This site on a bacterial SWIM-type domain-containing protein mixes acidic and basic side chains with small nonpolar patches. A binder has to cover those patches while compensating the polar groups that it takes away from water.

Target sequence: MDEYQYKTTYESINPHRCVFEKAINSRVCSCSRSHRFNLADREGVACNSLPRKERCNHLLTELRKKARFALRRREVSQTLAHADEIKIQNGGMLGLQLQVDQSHTQTVKDIDSLIHRAESQFDGINGFPYSQLMQGIIAYRARSHRHRSRTRKKSKDPVD

Starting design, an 89-residue minibinder: SRRRVRRALRRMLRRQNPDNDLSDDEIEFVLDDIMDAYDFFLREYDLDGDGDVTIRQPSADQTELTYDGERYELDWDEEWNWYRIRRRQ

Modelled complex:
């Protein structure tokens, strides 16, 4: 299956792709509107509500835009983009949870509920405390590769 | 082999981490995602994984993978949020 065929198949079975897919696949975040699935070698995340997916997309777009400044050191490398995206999604959600719930728990049990409560508290997504969310993004450290956030097929790679 | 490719990619990632902004665990986390892209690349181009692989960075923003003399580019798919390895155009 080539990349075009894979993406076409993916879109046919998942028309509402969760934008926080990496946060959910890392097992740091969960969402009451999500459903995980496998297509060949990759795990995907579906959203059961287009309006809620669009809301999440709005927030993630704002997080990425502002994180461009917060994560810049000297030069942003394309090959480290995955690490940056994980910090944005997980660090952003954990930072939001701290602001809304004053919780230092290192997981987010329901992204949908958290964003909804934050919208009420901050009078919409544009009012979120992004400076505090950026602190969460900067501070976030991904756990070991052996973490249980991903189901792996048999691999020939030895553990380092 | 896959193991040698992983080692070459790890060295490349460590060179791109000049201020130790990422821990060793975070580097391995990125590396796992790149290796998923490599496995996909082998299947997409019907390669058995026994080819001679070279990893080079002609510029700060470009990573080239050569498999048995054929040139490919490793990049980040911003729309899909995963790495891909594709034939150069």
């Amino acid at each position: 299956m080539d990349e075009y065929q894979y993406k076409t198949t993916y879109e046919s079975i998942n028309p509402h792709r969760c934008v926080f897919e990496k946060a959910i696949n890392s097992r740091v975040c969960s969402c009451s509107r999500s459903h995980r699935f496998n297509l060949a070698d990759r795990e995907g995340v579906a959203c059961n509500s287009l309006p809620r997916k669009e809301r999440c997309n709005h927030l993630l777009t704002e997080l990425r835009k502002k994180a461009r400044f917060a994560l810049r050191r000297r030069e942003v490398s394309q090959t480290l983009a995955h690490a940056d995206e994980i910090k944005i999604q997980n660090g952003g959600m954990l930072g939001l949870q701290l602001q809304v719930d004053q919780s230092h728990t290192q997981t987010v049990k329901d992204i949908d509920s958290l964003i909804h409560r934050a919208e009420s508290q901050f009078d919409g997504i544009n009012g979120f405390p992004y400076s505090q969310l950026m602190q969460g993004i900067i501070a976030y450290r991904a756990r070991s590769h052996r973490h249980r956030s991903r189901t792996r097929k048999k691999s020939k790679d030895p553990v380092d | 082999s896959r193991r040698r490719v992983r080692r070459a990619l790890r060295r490349m990632l460590r060179r791109q981490n000049p201020d130790n902004d990422l821990s060793d665990d975070e580097i391995e986390f990125v590396l796992d995602d790149i290796m998923d892209a490599y496995d996909f690349f082998l299947r997409e181009y019907d390669l058995d994984g026994d080819g001679d692989v070279t990893i080079r960075q002609p510029s700060a923003d470009q990573t080239e993978l050569t498999y048995d003399g054929e040139r490919y580019e490793l990049d980040w798919d911003e729309e899909w949020n995963w790495y891909r390895i594709r034939r150069r155009q």

All structures and binding outcomes here come from computation rather than measurement.

At the start, the binder's second helix runs from target Arg141, past target His82, to the target's amino terminus. Binder Trp76, Trp80, Trp82 and Tyr83 add an aromatic surface alongside it. Each step makes replacements in the incumbent, the best binder so far, and is judged against it.

## Step 1: positions 33 and 36

Asp33→Glu and Asp36→Arg, both in the second helix, are predicted to strengthen binding greatly. Glu33 still lies against target His82 and adds a salt bridge to target Lys22, plausibly because its extra methylene extends the carboxylate's reach. Position 36 has no steady partner before or after, but its change of charge could matter, so the credit cannot be divided. Both replacements are carried forward.

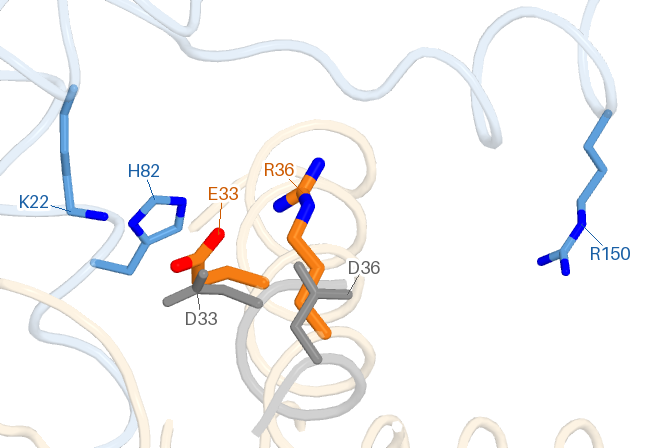
Asp33→Glu and Asp36→Arg, with old side chains in gray, new ones in orange, and target Lys22, His82 and Arg150 in blue. These views use one predicted model apiece and draw its polar contacts as dashes; the text goes by what most predictions agree on, which may be fewer bonds.

## Step 2: positions 29 and 44

Phe29→Tyr and Glu44→Gln, in the same helix, leave predicted binding about the same. Tyr29 keeps the ring's contacts with target His82, Ile86 and Ala142, though not Arg143. Gln44 still touches target Asp2 and hydrogen-bonds to the backbone of target Glu3, which requires no charge. The incumbent stays.

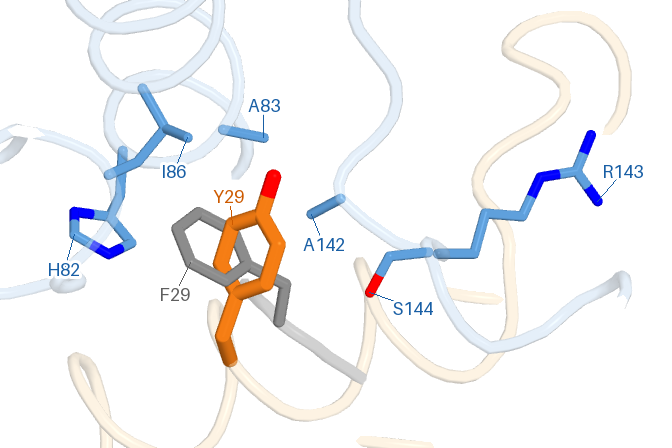
Phe29→Tyr among target His82, Ile86, Ala142 and Arg143.

## Step 3: position 23

The calculation is indifferent to Ser23→Asp. This loop serine has no steady contact, whereas aspartate forms a salt bridge with target Arg143. The new pair may only repay the cost of shedding water, and it is not kept.

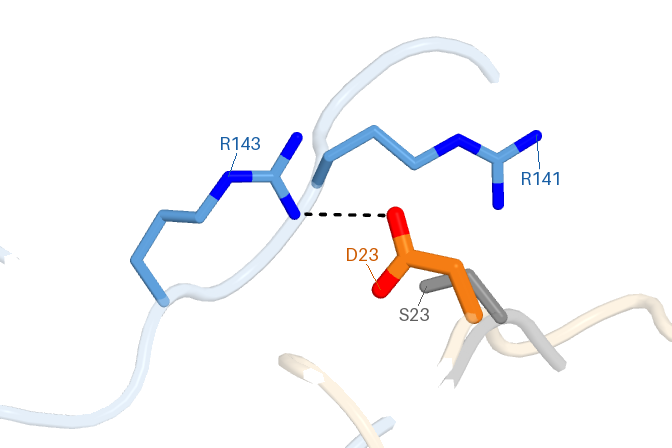
Ser23→Asp near target Arg141 and Arg143.

## Step 4: position 33

Glu33→His is strongly disfavored by the calculation. Histidine still rests on target His82, but the salt bridge to target Lys22 becomes a hydrogen bond. This lone replacement suggests that a mostly neutral ring cannot stand in for the negative charge.

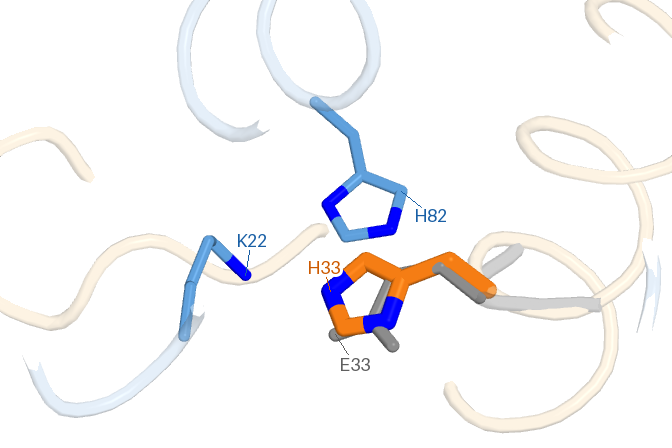
Glu33→His beside target Lys22 and His82.

## Step 5: positions 33 and 40

Together, Glu33→His and Phe40→Asn are predicted to weaken binding greatly. His33 makes no bond to target Lys22. Farther along the helix, Phe40 covers target Asp2, Glu3, Tyr6 and Arg42, while Asn40 only grazes target Asp41 and Arg42. Histidine alone already causes a large loss, so asparagine need not be to blame.

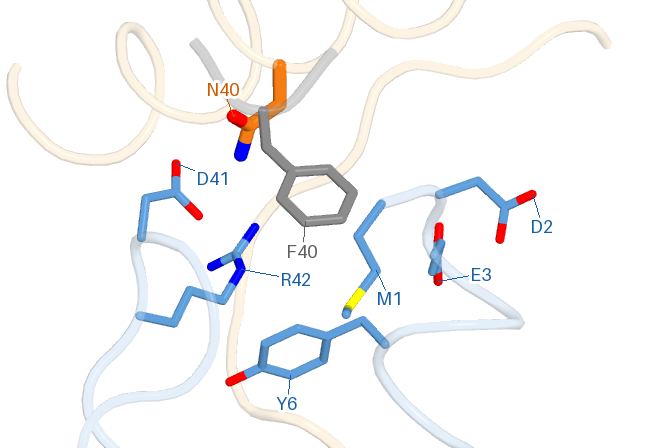
Phe40→Asn with target Asp2, Glu3, Tyr6, Asp41 and Arg42.

## Step 6: positions 26 and 30

The calculation disfavors Glu26→Asp with Val30→Ile, both early in the second helix. Glu26 forms salt bridges with target Lys87 and Arg141; the shorter aspartate instead hydrogen-bonds to target Tyr140. Ile30 keeps contact with target Ala83 and adds Ile86. Either lost reach or added bulk could be responsible.

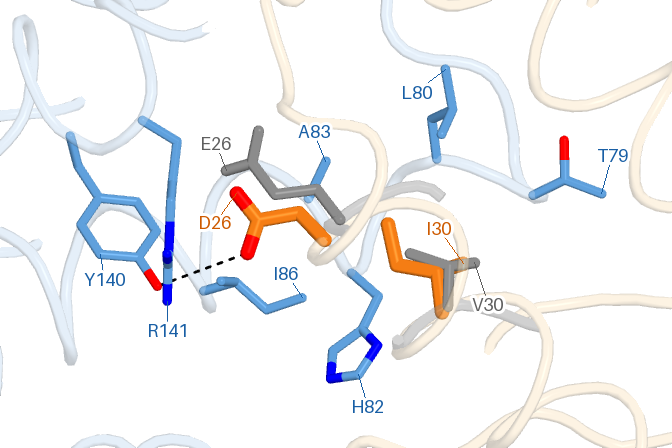
Glu26→Asp and Val30→Ile near target Ala83, Ile86, Tyr140 and Arg141, with the old binder laid onto the new pose.

## Step 7: positions 26 and 37

Predicted binding weakens sharply with Glu26→Thr and Ala37→Trp. Short, neutral Thr26 loses the salt bridges and merely skims target Ile86, Tyr140 and Ala142. Ala37, in mid-helix, lightly touches target Arg42, but tryptophan finds no steady partner, so its large ring appears to offer no compensation.

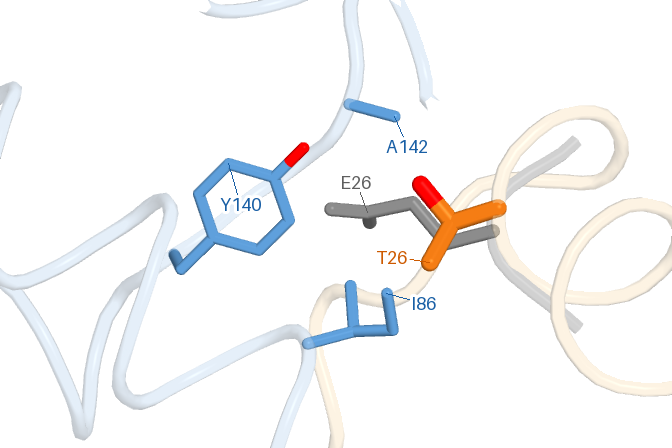
Glu26→Thr near target Ile86, Tyr140 and Ala142, with the old binder superimposed on the new pose.

## Step 8: positions 20 and 80

The loop replacements Asn20→Tyr and Trp80→Leu are heavily disfavored by the calculation. Asn20 hydrogen-bonds to target Arg73, and tyrosine extends the contact to target Ser77 and Leu80. Trp80 spreads across target Lys7, Tyr10, Glu11 and Arg17, whereas leucine settles against target Tyr6 and Lys7, with a backbone hydrogen bond to Arg17. Losing the broad indole is a plausible cause, although the replacements are not separated and binder Glu33 also loses its bridge to target Lys22.

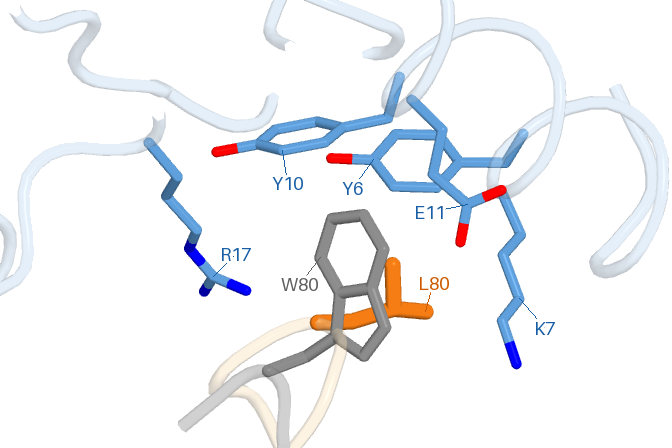
Trp80→Leu against target Tyr6, Lys7, Tyr10, Glu11 and Arg17.

## Step 9: positions 33 and 75

Glu33→Arg with Asp75→Arg is predicted to weaken binding by a wide margin. Arg33 remains on target His82 but puts a positive charge beside target Lys22, presumably turning attraction into repulsion. Position 75, in the third strand, only brushes target Gln78 with either side chain.

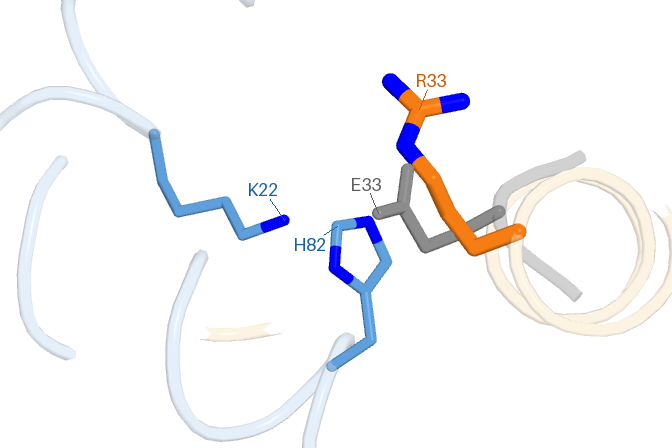
Glu33→Arg beside target Lys22 and His82.

## Step 10: positions 10 and 32

Arg10→Asp and Asp32→Asn make little difference to predicted binding. Position 10, in the first helix, has no lasting target contact in either form. In the second helix, Asn32 drops the aspartate's hydrogen bond to target Ser144, which therefore seems dispensable. Neither replacement is kept.

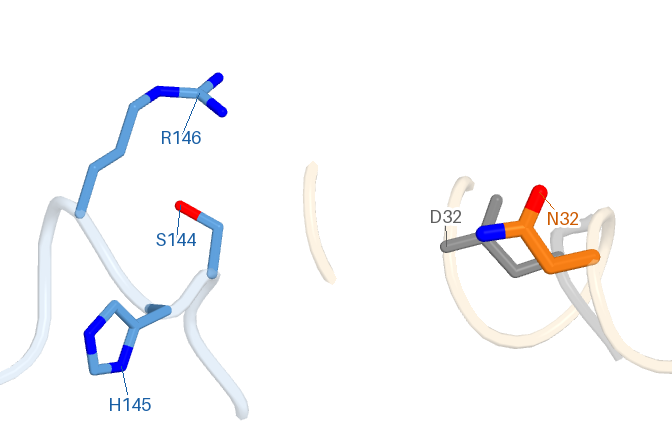
Asp32→Asn near target Ser144, His145 and Arg146.

## Step 11: positions 40 and 44

With Phe40→Asn and Glu44→Asn, predicted binding is about level with that of the incumbent, which stays. Both asparagines make only glancing contact, giving up the packing at the target's amino terminus and the hydrogen bond to its Glu3 backbone. Meanwhile, binder Glu33 switches its salt bridge from target Lys22 to Arg42. The contacts do not clearly explain why the losses cost so little.

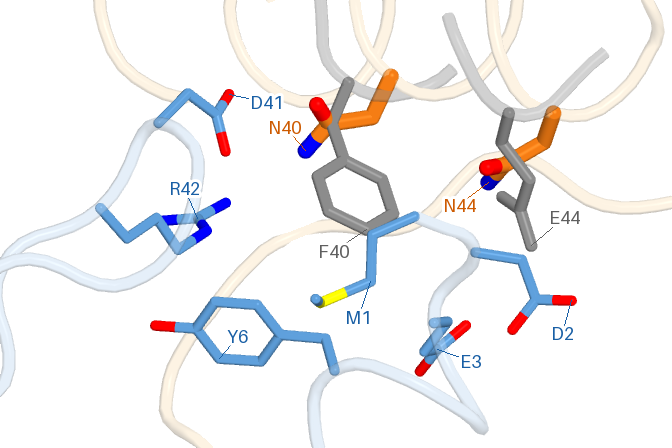
Phe40→Asn and Glu44→Asn with target Asp2, Glu3, Tyr6, Asp41 and Arg42.

## Step 12: position 26

Glu26→His is neither favored nor disfavored by the calculation, and is not kept. The salt bridges disappear, but the ring lies against target Lys87, Tyr140, Arg141 and Ala142. Negative charge thus seems optional here if the side chain can supply enough contact in its place.

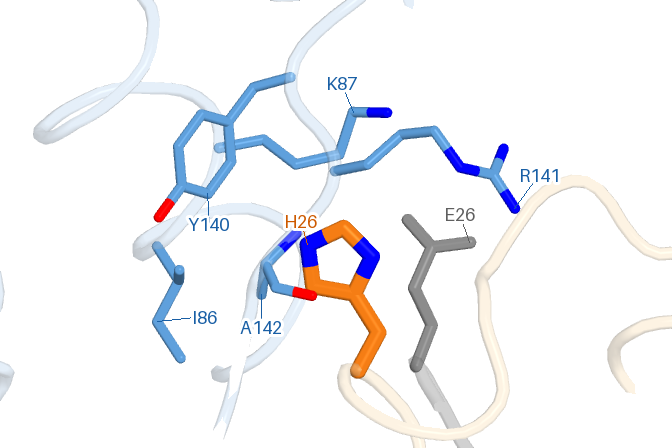
Glu26→His among target Lys87, Tyr140, Arg141 and Ala142.

## Step 13: positions 26 and 44

Pairing Glu26→Asp with Glu44→Arg is predicted to weaken binding. Asp26 scarcely reaches target Arg141 and Ala142, providing neither glutamate's salt bridges nor histidine's packing. Arg44 loses the hydrogen bond to the target's Glu3 backbone and only grazes its Asp2. Either replacement may contribute.

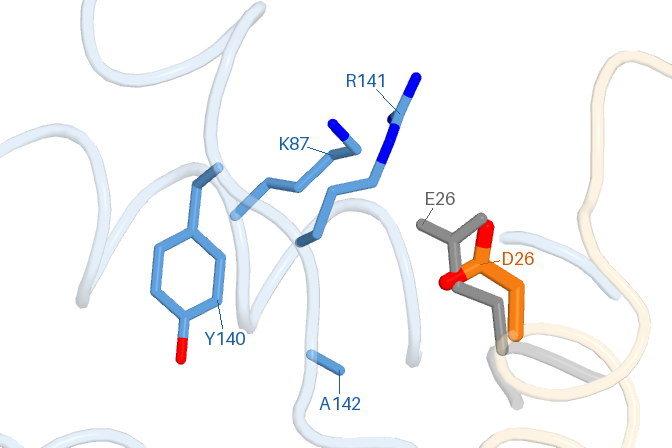
Glu26→Asp with target Lys87, Tyr140, Arg141 and Ala142.

## Step 14: positions 32 and 33

Asp32→Tyr and Glu33→Lys are disfavored by the calculation. Position 32 trades a hydrogen bond with target Ser144 for one with target Asp157. Lys33 still touches target His82 but confronts target Lys22 with a like charge, consistent with a preference for an acid at this position.

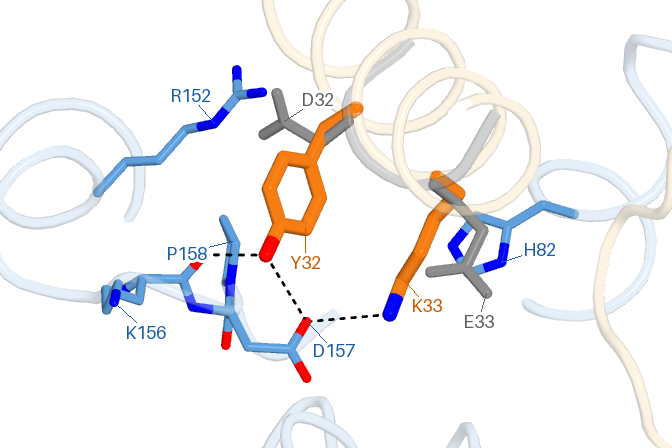
Asp32→Tyr and Glu33→Lys with target His82 and Asp157, the old binder overlaid on the new pose.

## Step 15: position 22

Leu22→Val, in the loop before the second helix, is predicted to strengthen binding. Leucine only brushes target Leu80, and valine touches target Arg73, Leu80 and Ala83 just as lightly, so direct contact explains little. The smaller, branched side chain may let the helix settle differently: binder Asp25 and Glu26 gain hydrogen bonds to the backbones of target Ser144 and Ala142, respectively, and binder Val30 takes over from Phe29 against target His82. This variant becomes the incumbent.

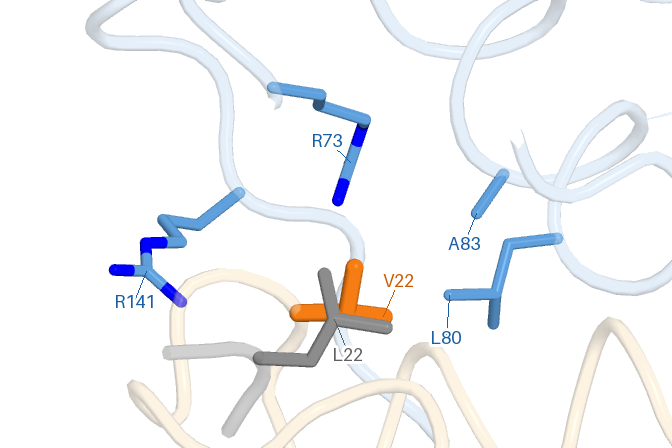
Leu22→Val near target Arg73, Leu80 and Ala83.

## Step 16: positions 26 and 81

The calculation strongly disfavors Glu26→Leu with Asn81→Gln. In the incumbent, Glu26 lies against target Arg141 and hydrogen-bonds to the target's Ala142 backbone, while Asn81, in the fourth strand, bonds through its own backbone to target Lys22. A leucine side chain cannot hydrogen-bond, but the variant cannot be placed reliably on the target, so the cause remains uncertain.

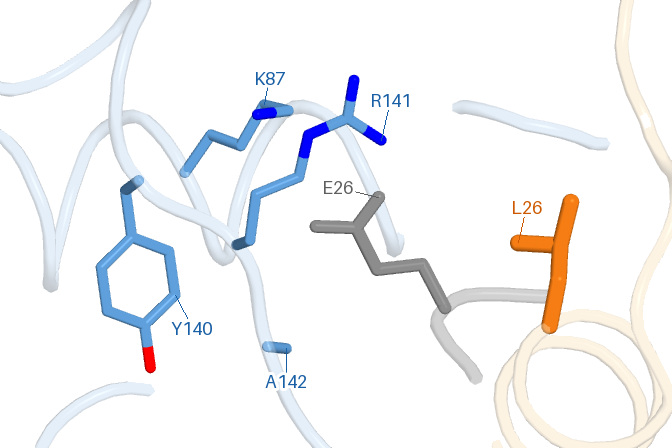
Glu26→Leu near target Lys87, Tyr140, Arg141 and Ala142, with the variant laid onto the earlier design's pose.

## The resulting design

The best design overall carries Leu22→Val, Asp33→Glu and Asp36→Arg. Its interface is confidently modelled, and it is predicted to bind far more strongly than the starting design.

Final sequence: SRRRVRRALRRMLRRQNPDNDVSDDEIEFVLDEIMRAYDFFLREYDLDGDGDVTIRQPSADQTELTYDGERYELDWDEEWNWYRIRRRQ

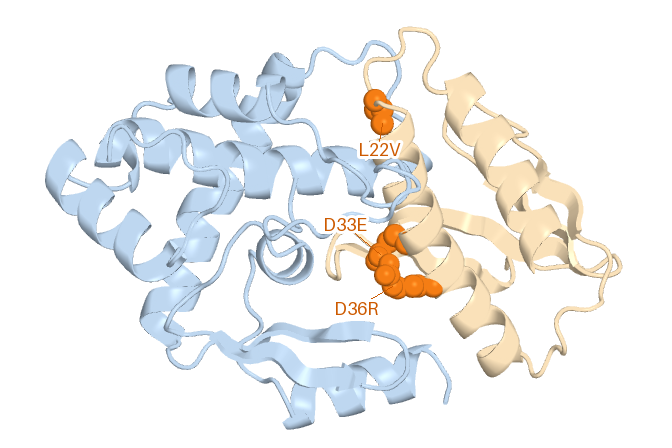
The final complex, with the target pale blue, the binder pale orange and the side chains that differ from the start as orange spheres.

## What this target wants

The predictions most clearly favor glutamate at binder position 33, where it rests on target His82 and reaches target Lys22 and Arg42. They also favor valine over leucine at position 22. Position 26 accepts glutamate or histidine against the target loop around Arg141. Binder Arg36 accompanies Glu33, but its own value is untested.

The binder's aromatic surface persists in the final model: Trp80 and Trp82 lie on the target helix bearing Lys7, and Trp76 and Tyr83 on target His82. Of these, only Trp80 is probed. Binder Asp32, Phe40 and Glu44 appear more forgiving.

The predictions argue against histidine or a positive charge at position 33. Aspartate, threonine or leucine at 26 and leucine at 80 also look best avoided, although all of these warnings except His33 rest on paired replacements. An added salt bridge does not by itself guarantee stronger predicted binding.